Mutations in a nanobody designed against a bacterial response regulator

The target is a DNA-binding response regulator from a Planctomycetota bacterium.

Target sequence: MAKTEPVVFIVDDNEEVLKSLGKLIEAAGFNVRTFASGQEFLESSDFSSPGCLVLDVRMPGMSGLKLQNKLAEHRSQLPIIFITGHGDVSTAIEAFKGGAVDFIEKPFSEQKLLDSINKAIETSLKNYRNQIEIADIQQKMDTLTSREREILDGIVGGKTNKLIGLELNLSPKTVDYHRCNIMEKMGVNRAVQLTKLVMKATGS

Starting nanobody, numbered sequentially along the chain: QVQLVESGGGLVQAEGSLRLSCLVSGDILRNSVAGWYRQAPGKQREFVARIDPRDITLYADSVRGRFTISKDNSKKTLYLQMGSLQPEDTAVYYCRLVGQNDYWGQGTQVTVSS

A model of the two together, with the target as the first chain:
């Protein structure tokens, strides 16, 4: 995947925190974008990129927890790491129930934050690659004719070419012809590969 | 908030051409599987074409050789050049981007008269 560069987004209303965290995270080799408010971040279209969000809990106007909820409304998969100077157990519980991957109190170990960022980025890239792969498989399946789709279902269901032919009133030679076309369209050269692709695309 | 805005649809005579555009808010086109789907009245939505982040294209059999998908990352725009249009191509055309998230446009109507 050329050109897939994850971004660490930082949202905090304190400019000194944005600058210091930005420098730390850039020095660790990450691309960084900073935002002074949750509203500014939401108005940006960039939160759809692979990456993670380092997010302050307490901010004027829109809290970090409210931003988390709004991102969930947009079906965002962006992993969220909360940072707070005033963390209590109930706030941490709410953050994790909302899907946060970590909750870090200030002052914090720089290494702990960078470790959390690394884990969040790995998760984000894995999810991104998985979504790309599933879309590719589904789009290839969408190029199949209805006859090819019927034969594909039989192959994935473990049926022999003979049984597929009997059920569809096709000769074994005709089933073989369609099977070859299916494998070409799906970009595989073995039936076991075909079954694996279909199971991945259907959540099996 | 990502928005996909299609344009370029309209009424065209058979054998004519149209170019659809999909303007993407935000810099996400480069890293997305970007594609076009269409839905004719009374039918299910069907795949038309896609271009992936490596610029590898895929076309439905019904449009191969007549349609060309392309993108311009600097203009944040996905295109569908439609040639040799037939009445069967009449549909609402939607752009779709799949990356970290799955986004759909609002659609643009293409009507091909005989």
């Amino acid at each position: 995947m050329a050109k897939t560069e994850p971004v660490v987004f930082i949202v905090d209303d304190n400019e000194e925190v944005l600058k210091s965290l930005g420098k730390l995270i850039e020095a660790a080799g990450f691309n960084v974008r900073t935002f002074a408010s949750g509203q500014e971040f939401l108005e940006s279209s960039d939160f759809s990129s692979p990456g993670c969000l380092v997010l302050d809990v307490r901010m004027p106007g829109m809290s970090g927890l409210k931003l988390q909820n709004k991102l969930a409304e947009h079906r965002s998969q962006l992993p969220i790491i909360f940072i707070t100077g005033h963390g209590d157990v109930s706030t941490a519980i709410e953050a994790f129930k909302g899907g946060a991957v970590d909750f870090i109190e200030k002052p914090f170990s720089e290494q702990k934050l960078l470790d959390s960022i690394n884990k969040a980025i790995e998760t984000s890239l894995k999810n991104y690659r998985n979504q790309i792969e599933i879309a590719d498989i589904q789009q290839k399946m969408d190029t199949l004719t209805s006859r090819e789709r019927e034969i594909l279902d039989g192959i994935v269901g473990g049926k022999t070419n003979k049984l597929i032919g009997l059920e569809l009133n096709l000769s074994p030679k005709t089933v073989d012809y369609h099977r070859c076309n299916i494998m070409e369209k799906m970009g595989v050269n073995r039936a076991v590969q075909l079954t694996k692709l279909v199971m991945k695309a259907t959540g099996s | 908030q990502v928005q996909l805005v299609e344009s370029g649809g309209g009424l065209v005579q058979a054998e004519g051409s149209l170019r659809l555009s999909c303007l993407v808010s935000g810099d996400i086109l480069r890293n997305s599987v970007a594609g076009w789907y269409r839905q004719a009245p009374g039918k299910q939505r069907e795949f038309v074409a896609r271009i992936d982040p490596r610029d590898i294209t895929l076309y439905a059999d019904s449009v191969r050789g007549r349609f060309t998908i392309s993108k311009d990352n600097s203009k944040k725009t996905l295109y569908l050049q439609m040639g040799s249009l037939q009445p069967e191509d009449t549909a609402v055309y939607y752009c779709r981007l799949v990356g970290q998230n799955d986004y759909w446009g609002q659609g643009t109507q293409v009507t091909v008269s005989s």

All structures and binding outcomes here are computed predictions, and none has been measured.

For this binder, I28L with R50S is predicted to be about binding-neutral. In CDR1, Leu28 rests against target Ser48 as isoleucine did. In CDR2, Ser50 still touches target Gln139 but loses arginine's hydrogen bond to it and the salt bridge to target Asp136. The pose shifts, and new contacts, including binder Val33 with target Ala135, may offset these losses. The starting design remains the incumbent.

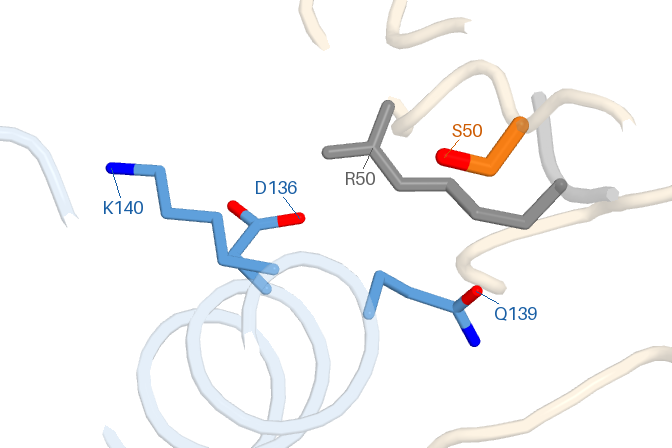
R50S near target Asp136, Gln139 and Lys140, with the old side chain gray, the new one orange and target residues blue. In every panel, a dashed line is a polar contact in that particular model; a bond that most other predictions lack is treated as absent in the text.

For Q100F with N101R, both in CDR3, the computed call is much worse. Phe100 extends its packing to target Pro50 and Tyr128 but gives up a backbone hydrogen bond to target Gln131. Arg101 only grazes the target, losing asparagine's hydrogen bond to the backbone of target Arg75. Binder Gln1 and Tyr37 also lose hydrogen bonds, which the added packing apparently cannot make up for.

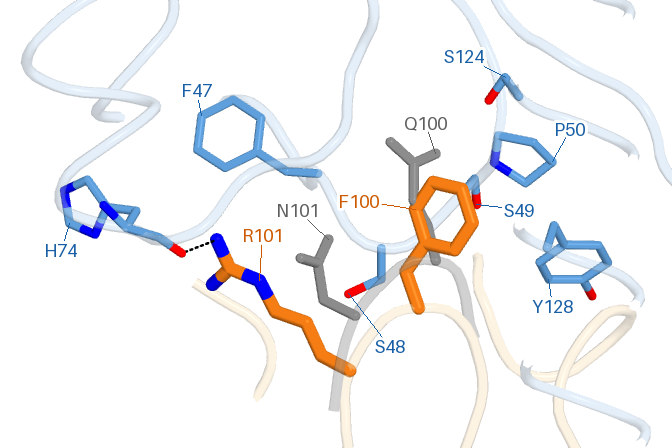
Q100F and N101R near target Ser48, Pro50, His74 and Tyr128.

What I28R and V33N do to predicted binding is weaken it greatly. These CDR1 positions originally lie against target Ser48 and Ile132, respectively. The variant has no reliable pose, so its contacts are unknown. A polar amide may be a poor partner for the hydrocarbon side chain of Ile132, though the new charge at 28 could also be responsible.

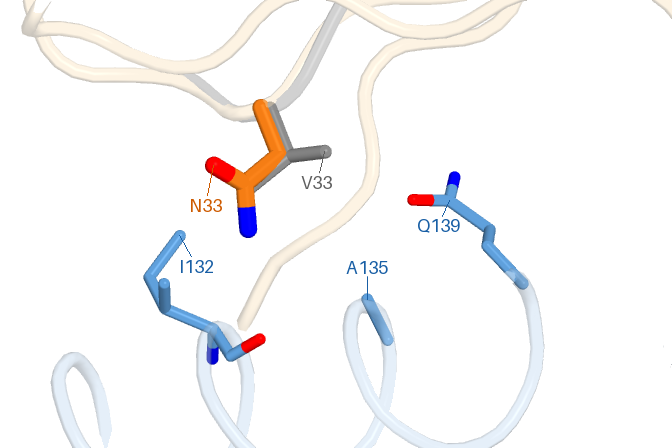
V33N laid onto the earlier design's pose, near target Ile132, Ala135 and Gln139.

All told, the N31A and Y103F variant is expected to bind far more weakly, and no dependable complex emerges. In the incumbent, Asn31 of CDR1 lies against target Tyr128, and Tyr103 of CDR3 hydrogen-bonds to target Ser48. Alanine offers less surface and phenylalanine lacks the hydroxyl, so both contacts may suffer.

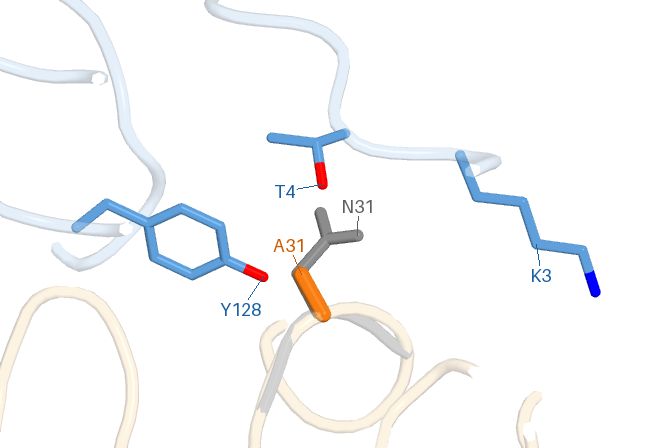
N31A laid onto the earlier design's pose, near target Lys3, Thr4 and Tyr128.

Probably, R50N with G99P leaves the binder holding the target far less tightly, as the model finds no settled pose. Asparagine cannot replace the salt bridge from Arg50 to target Asp136, although the serine variant tolerated that loss. Gly99 in CDR3 only brushes target Tyr128, Gln131 and Ile132, but proline restricts the backbone and may distort the loop.

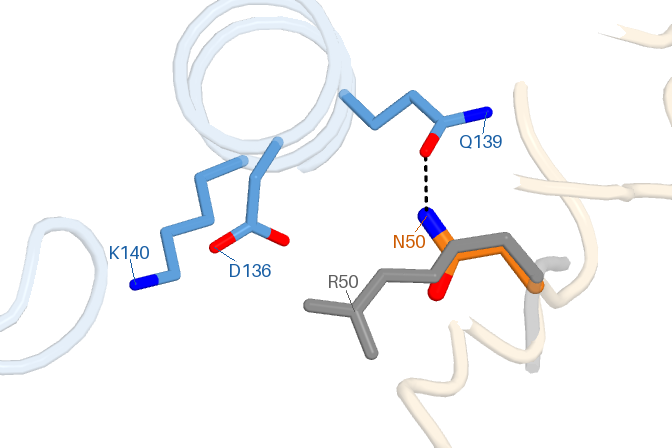
R50N near target Asp136, Gln139 and Lys140.

The V33I and L58Q variant is dropped, with much worse predicted binding and an uncertain pose. Isoleucine adds a methyl group where Val33 meets target Ile132. Glutamine puts a polar group where Leu58 of CDR2 lies along Gln139, Lys140 and Thr143 of a target helix. Leucine may suit the nonpolar parts of those side chains better, but the two effects cannot be separated.

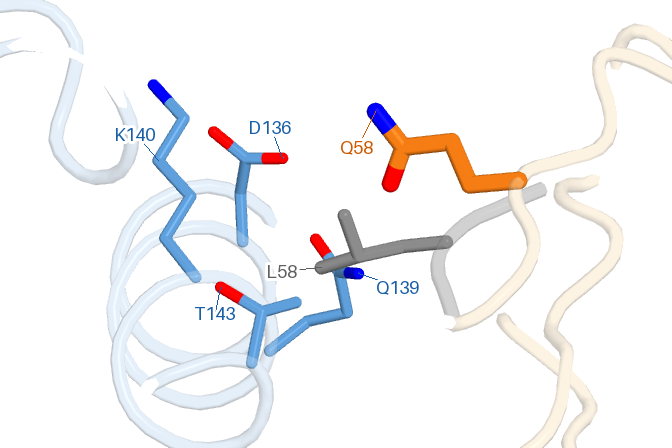
L58Q near target Asp136, Gln139, Lys140 and Thr143.

For this binder, R30H with N101Y is predicted to hinder binding severely, leaving no trustworthy pose. Arg30 in CDR1 scarcely reaches target Lys3, whereas Asn101 hydrogen-bonds to the backbone of target Arg75. Both variants with a larger residue at 101 fare badly, suggesting that the short amide fits this target loop, though each carries another mutation.

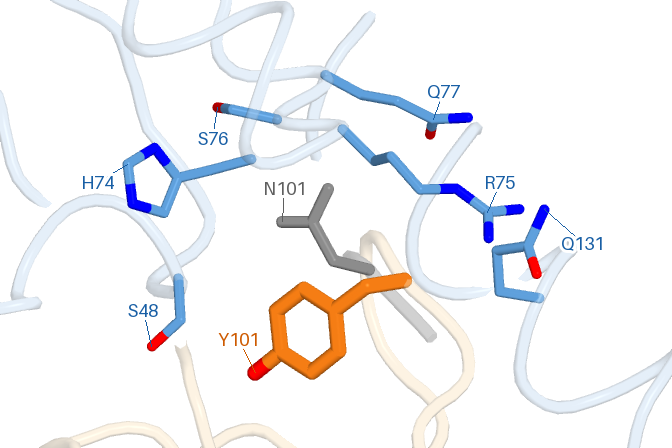
N101Y near target His74, Arg75, Ser76 and Gln77.

For I28L with L58Y, the computed call is far worse, and the binder cannot be placed reliably. Leu28, at the contact with target Ser48, was tolerated alongside R50S, so suspicion falls on Tyr58. Its ring may not fit where leucine sits against target Gln139, Lys140 and Thr143.

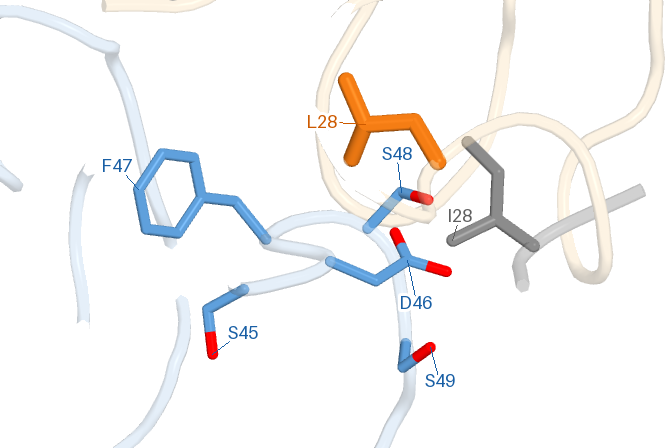
I28L near target Ser45, Asp46, Ser48 and Ser49.

What N31M and R50H do to modelled binding is weaken it sharply, again without a clear pose. Methionine replaces the amide next to target Tyr128 with a flexible nonpolar chain. Histidine, shorter than arginine and mostly uncharged, is unlikely to keep the salt bridge to target Asp136. Either change could contribute.

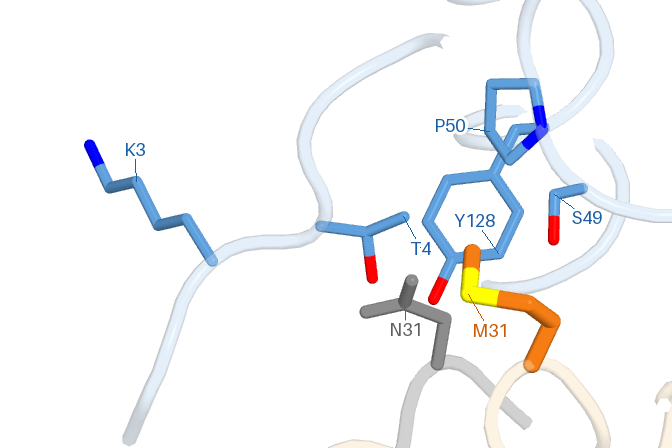
N31M near target Thr4, Ser49, Pro50 and Tyr128.

All told, the D27P and R30K variant is predicted to bind much more weakly. The original CDR1 residues only skim target Asp46 and Lys3, and neither replacement makes a lasting contact. Elsewhere, binder Asn31 loses its packing with target Tyr128, and binder Gln1 its hydrogen bond to target His74. The damage therefore looks indirect, perhaps because proline reshapes CDR1.

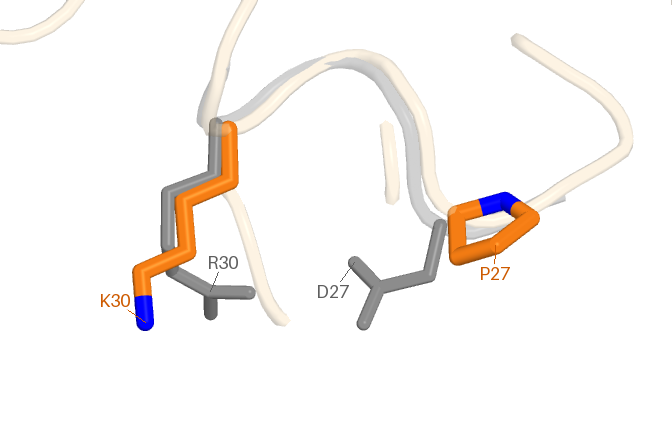
D27P and R30K with the old binder laid onto the new pose, where no target residue is close enough to be drawn.

Probably, N31W with Q100F leaves the binder gripping the target more tightly, and this variant becomes the incumbent. Trp31 keeps the packing and backbone hydrogen bond with target Tyr128, and also covers target Thr4, Glu5, Pro6, Ser49 and Pro50. Phe100 gives up the backbone bond to target Gln131 but meets target Ser49, Pro50, Gln77, Asn127 and Tyr128. Binder Tyr37 switches its hydrogen bond from target Gln139 to Asp142.

Proline and tyrosine rings are good partners for aromatic side chains, so burying this shared patch plausibly explains the gain. Q100F also appeared in a much poorer variant with N101R, so its value may depend on the accompanying mutation.

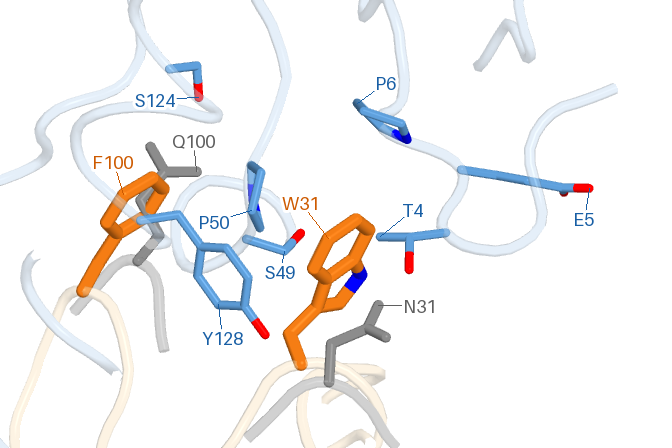
N31W and Q100F near target Thr4, Pro6, Ser49, Pro50 and Tyr128.

The V33I and G99I variant is kept, with better predicted binding, and is the new incumbent. Ile33 extends valine's contact with target Ile132 to Ala135 and Asp136 on the same helix. Ile99 packs against target Ser48 and Tyr128, where glycine had no side chain to offer. Binder Gln1 and Ser25 gain hydrogen bonds to target Ser44 and Ser45, respectively. The isoleucines probably fill spare space, and this result hints that L58Q accounted for the earlier loss with V33I, although the background has changed.

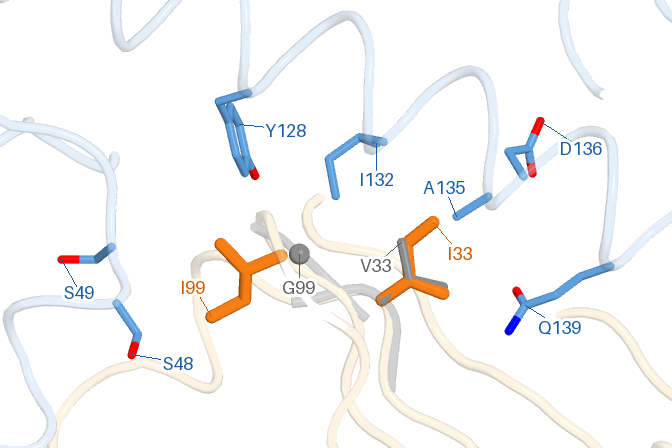
V33I and G99I near target Ser48, Tyr128, Ile132, Ala135 and Asp136.

For this binder, P53E with F100W is predicted to hinder binding. Position 53 in CDR2 makes only glancing contact with either residue. Trp100 retains most of phenylalanine's packing and adds a hydrogen bond to the backbone of target Ser48, but loses target Ser49. Hydrogen bonds from binder Gln1 to target Ser44 and from binder Arg50 to target Gln139 also disappear. The larger ring or the removal of proline may disturb the fit.

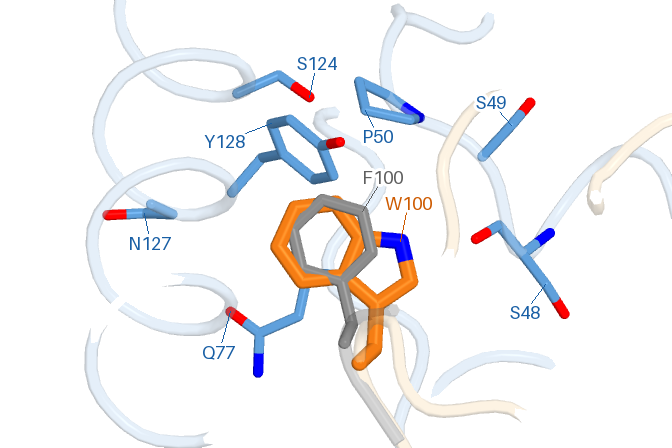
F100W near target Ser48, Pro50, Gln77, Asn127 and Tyr128.

For I33W with I99L, the computed call is much worse. Trp33 holds no stable contact where isoleucine met target Ile132, Ala135 and Asp136. Leu99 leaves target Ser48 and Tyr128 and only grazes target Gln131. The pose moves, and binder Gln1 loses contacts with target Ser44, Ser45 and His74. Tryptophan may be too bulky against the helix, though leucine's different branching could also matter.

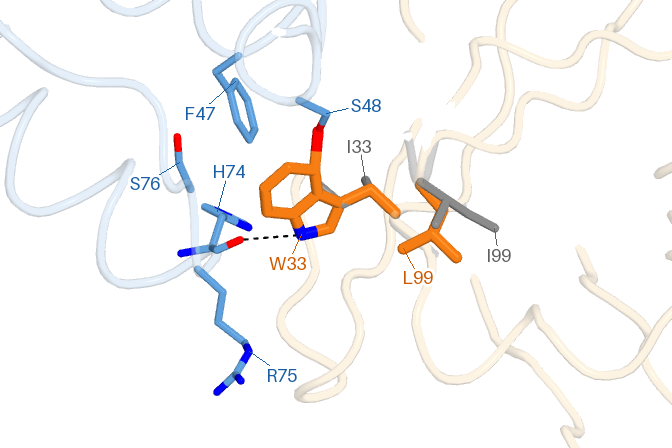
I33W and I99L with the old binder laid onto the new pose, near target Phe47, Ser48, His74 and Arg75.

What D27T and Y103F do to predicted binding is weaken it greatly. Position 27 trades a faint contact with target Asp46 for one with target Ser48. Phe103 loses the hydrogen bond to Ser48 and has no persistent contact, while binder Gln1, Ser25 and Trp31 lose interactions nearby. Both variants containing Y103F fare badly, which points to the hydroxyl without isolating it.

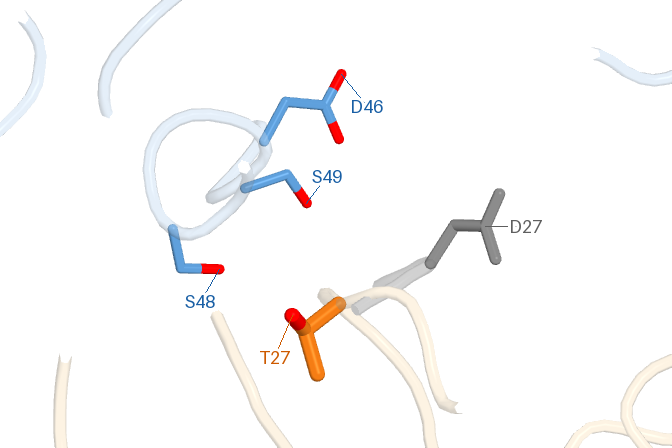
D27T near target Asp46, Ser48 and Ser49.

All told, the W31T and F100E variant is expected to bind far more weakly, and it yields no reliable pose. It removes both rings that cover target Pro50 and Tyr128. Threonine is probably too small to span tryptophan's patch, and glutamate brings a charge that is costly to bury.

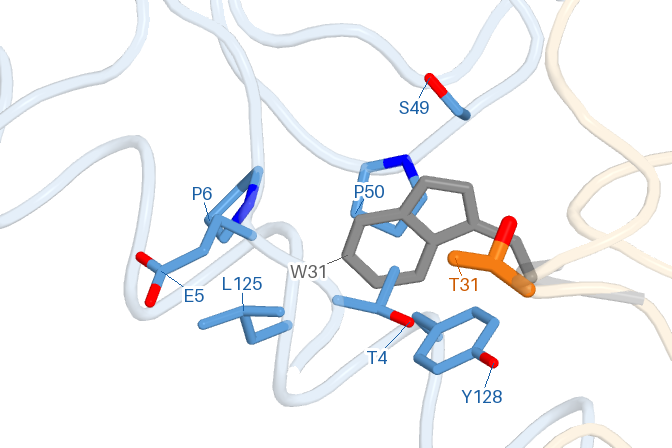
W31T laid onto the earlier design's pose, near target Thr4, Pro6, Pro50, Leu125 and Tyr128.

The best design carries N31W, V33I, G99I and Q100F. It is predicted to bind better than the starting nanobody, with a well-defined modelled interface.

Final sequence: QVQLVESGGGLVQAEGSLRLSCLVSGDILRWSIAGWYRQAPGKQREFVARIDPRDITLYADSVRGRFTISKDNSKKTLYLQMGSLQPEDTAVYYCRLVIFNDYWGQGTQVTVSS

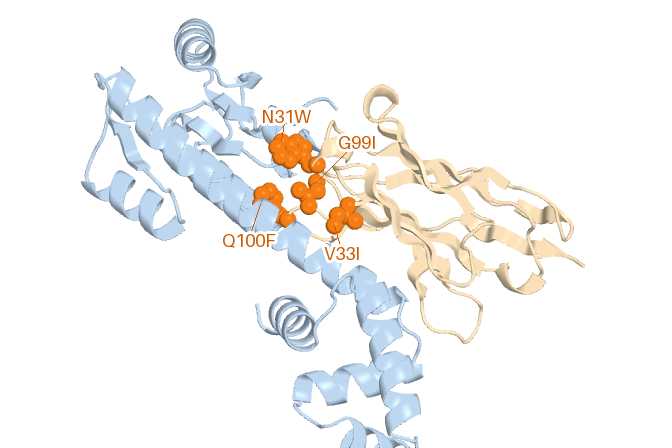
The final complex, with the target pale blue, the binder pale orange and side chains that differ from the start as orange spheres.

The predictions favor a binder that covers target Pro50 and Tyr128 with aromatic side chains, tryptophan at 31 and phenylalanine at 100. They also favor medium-sized nonpolar residues: isoleucine at 33 against target Ile132 and Ala135, isoleucine at 99 against target Ser48 and Tyr128, and leucine at 58 along target Gln139, Lys140 and Thr143.

The favored design keeps hydrogen bonds from binder Tyr103 to target Ser48, from binder Asn101 to the backbone of target Arg75, and from binder Gln1 to target Ser44, Ser45 and His74. Salt bridges join binder Arg50 to target Asp136 and binder Asp61 to target Lys185, although one variant lost the former with little predicted cost.

The predictions disfavor variants with a small residue at 31, a charge at 100, a polar or very bulky residue at 33 or 58, a larger side chain at 101, proline at 27 or 99, or no hydroxyl at 103. Because every mutation was tested in a pair, each of these preferences remains an inference.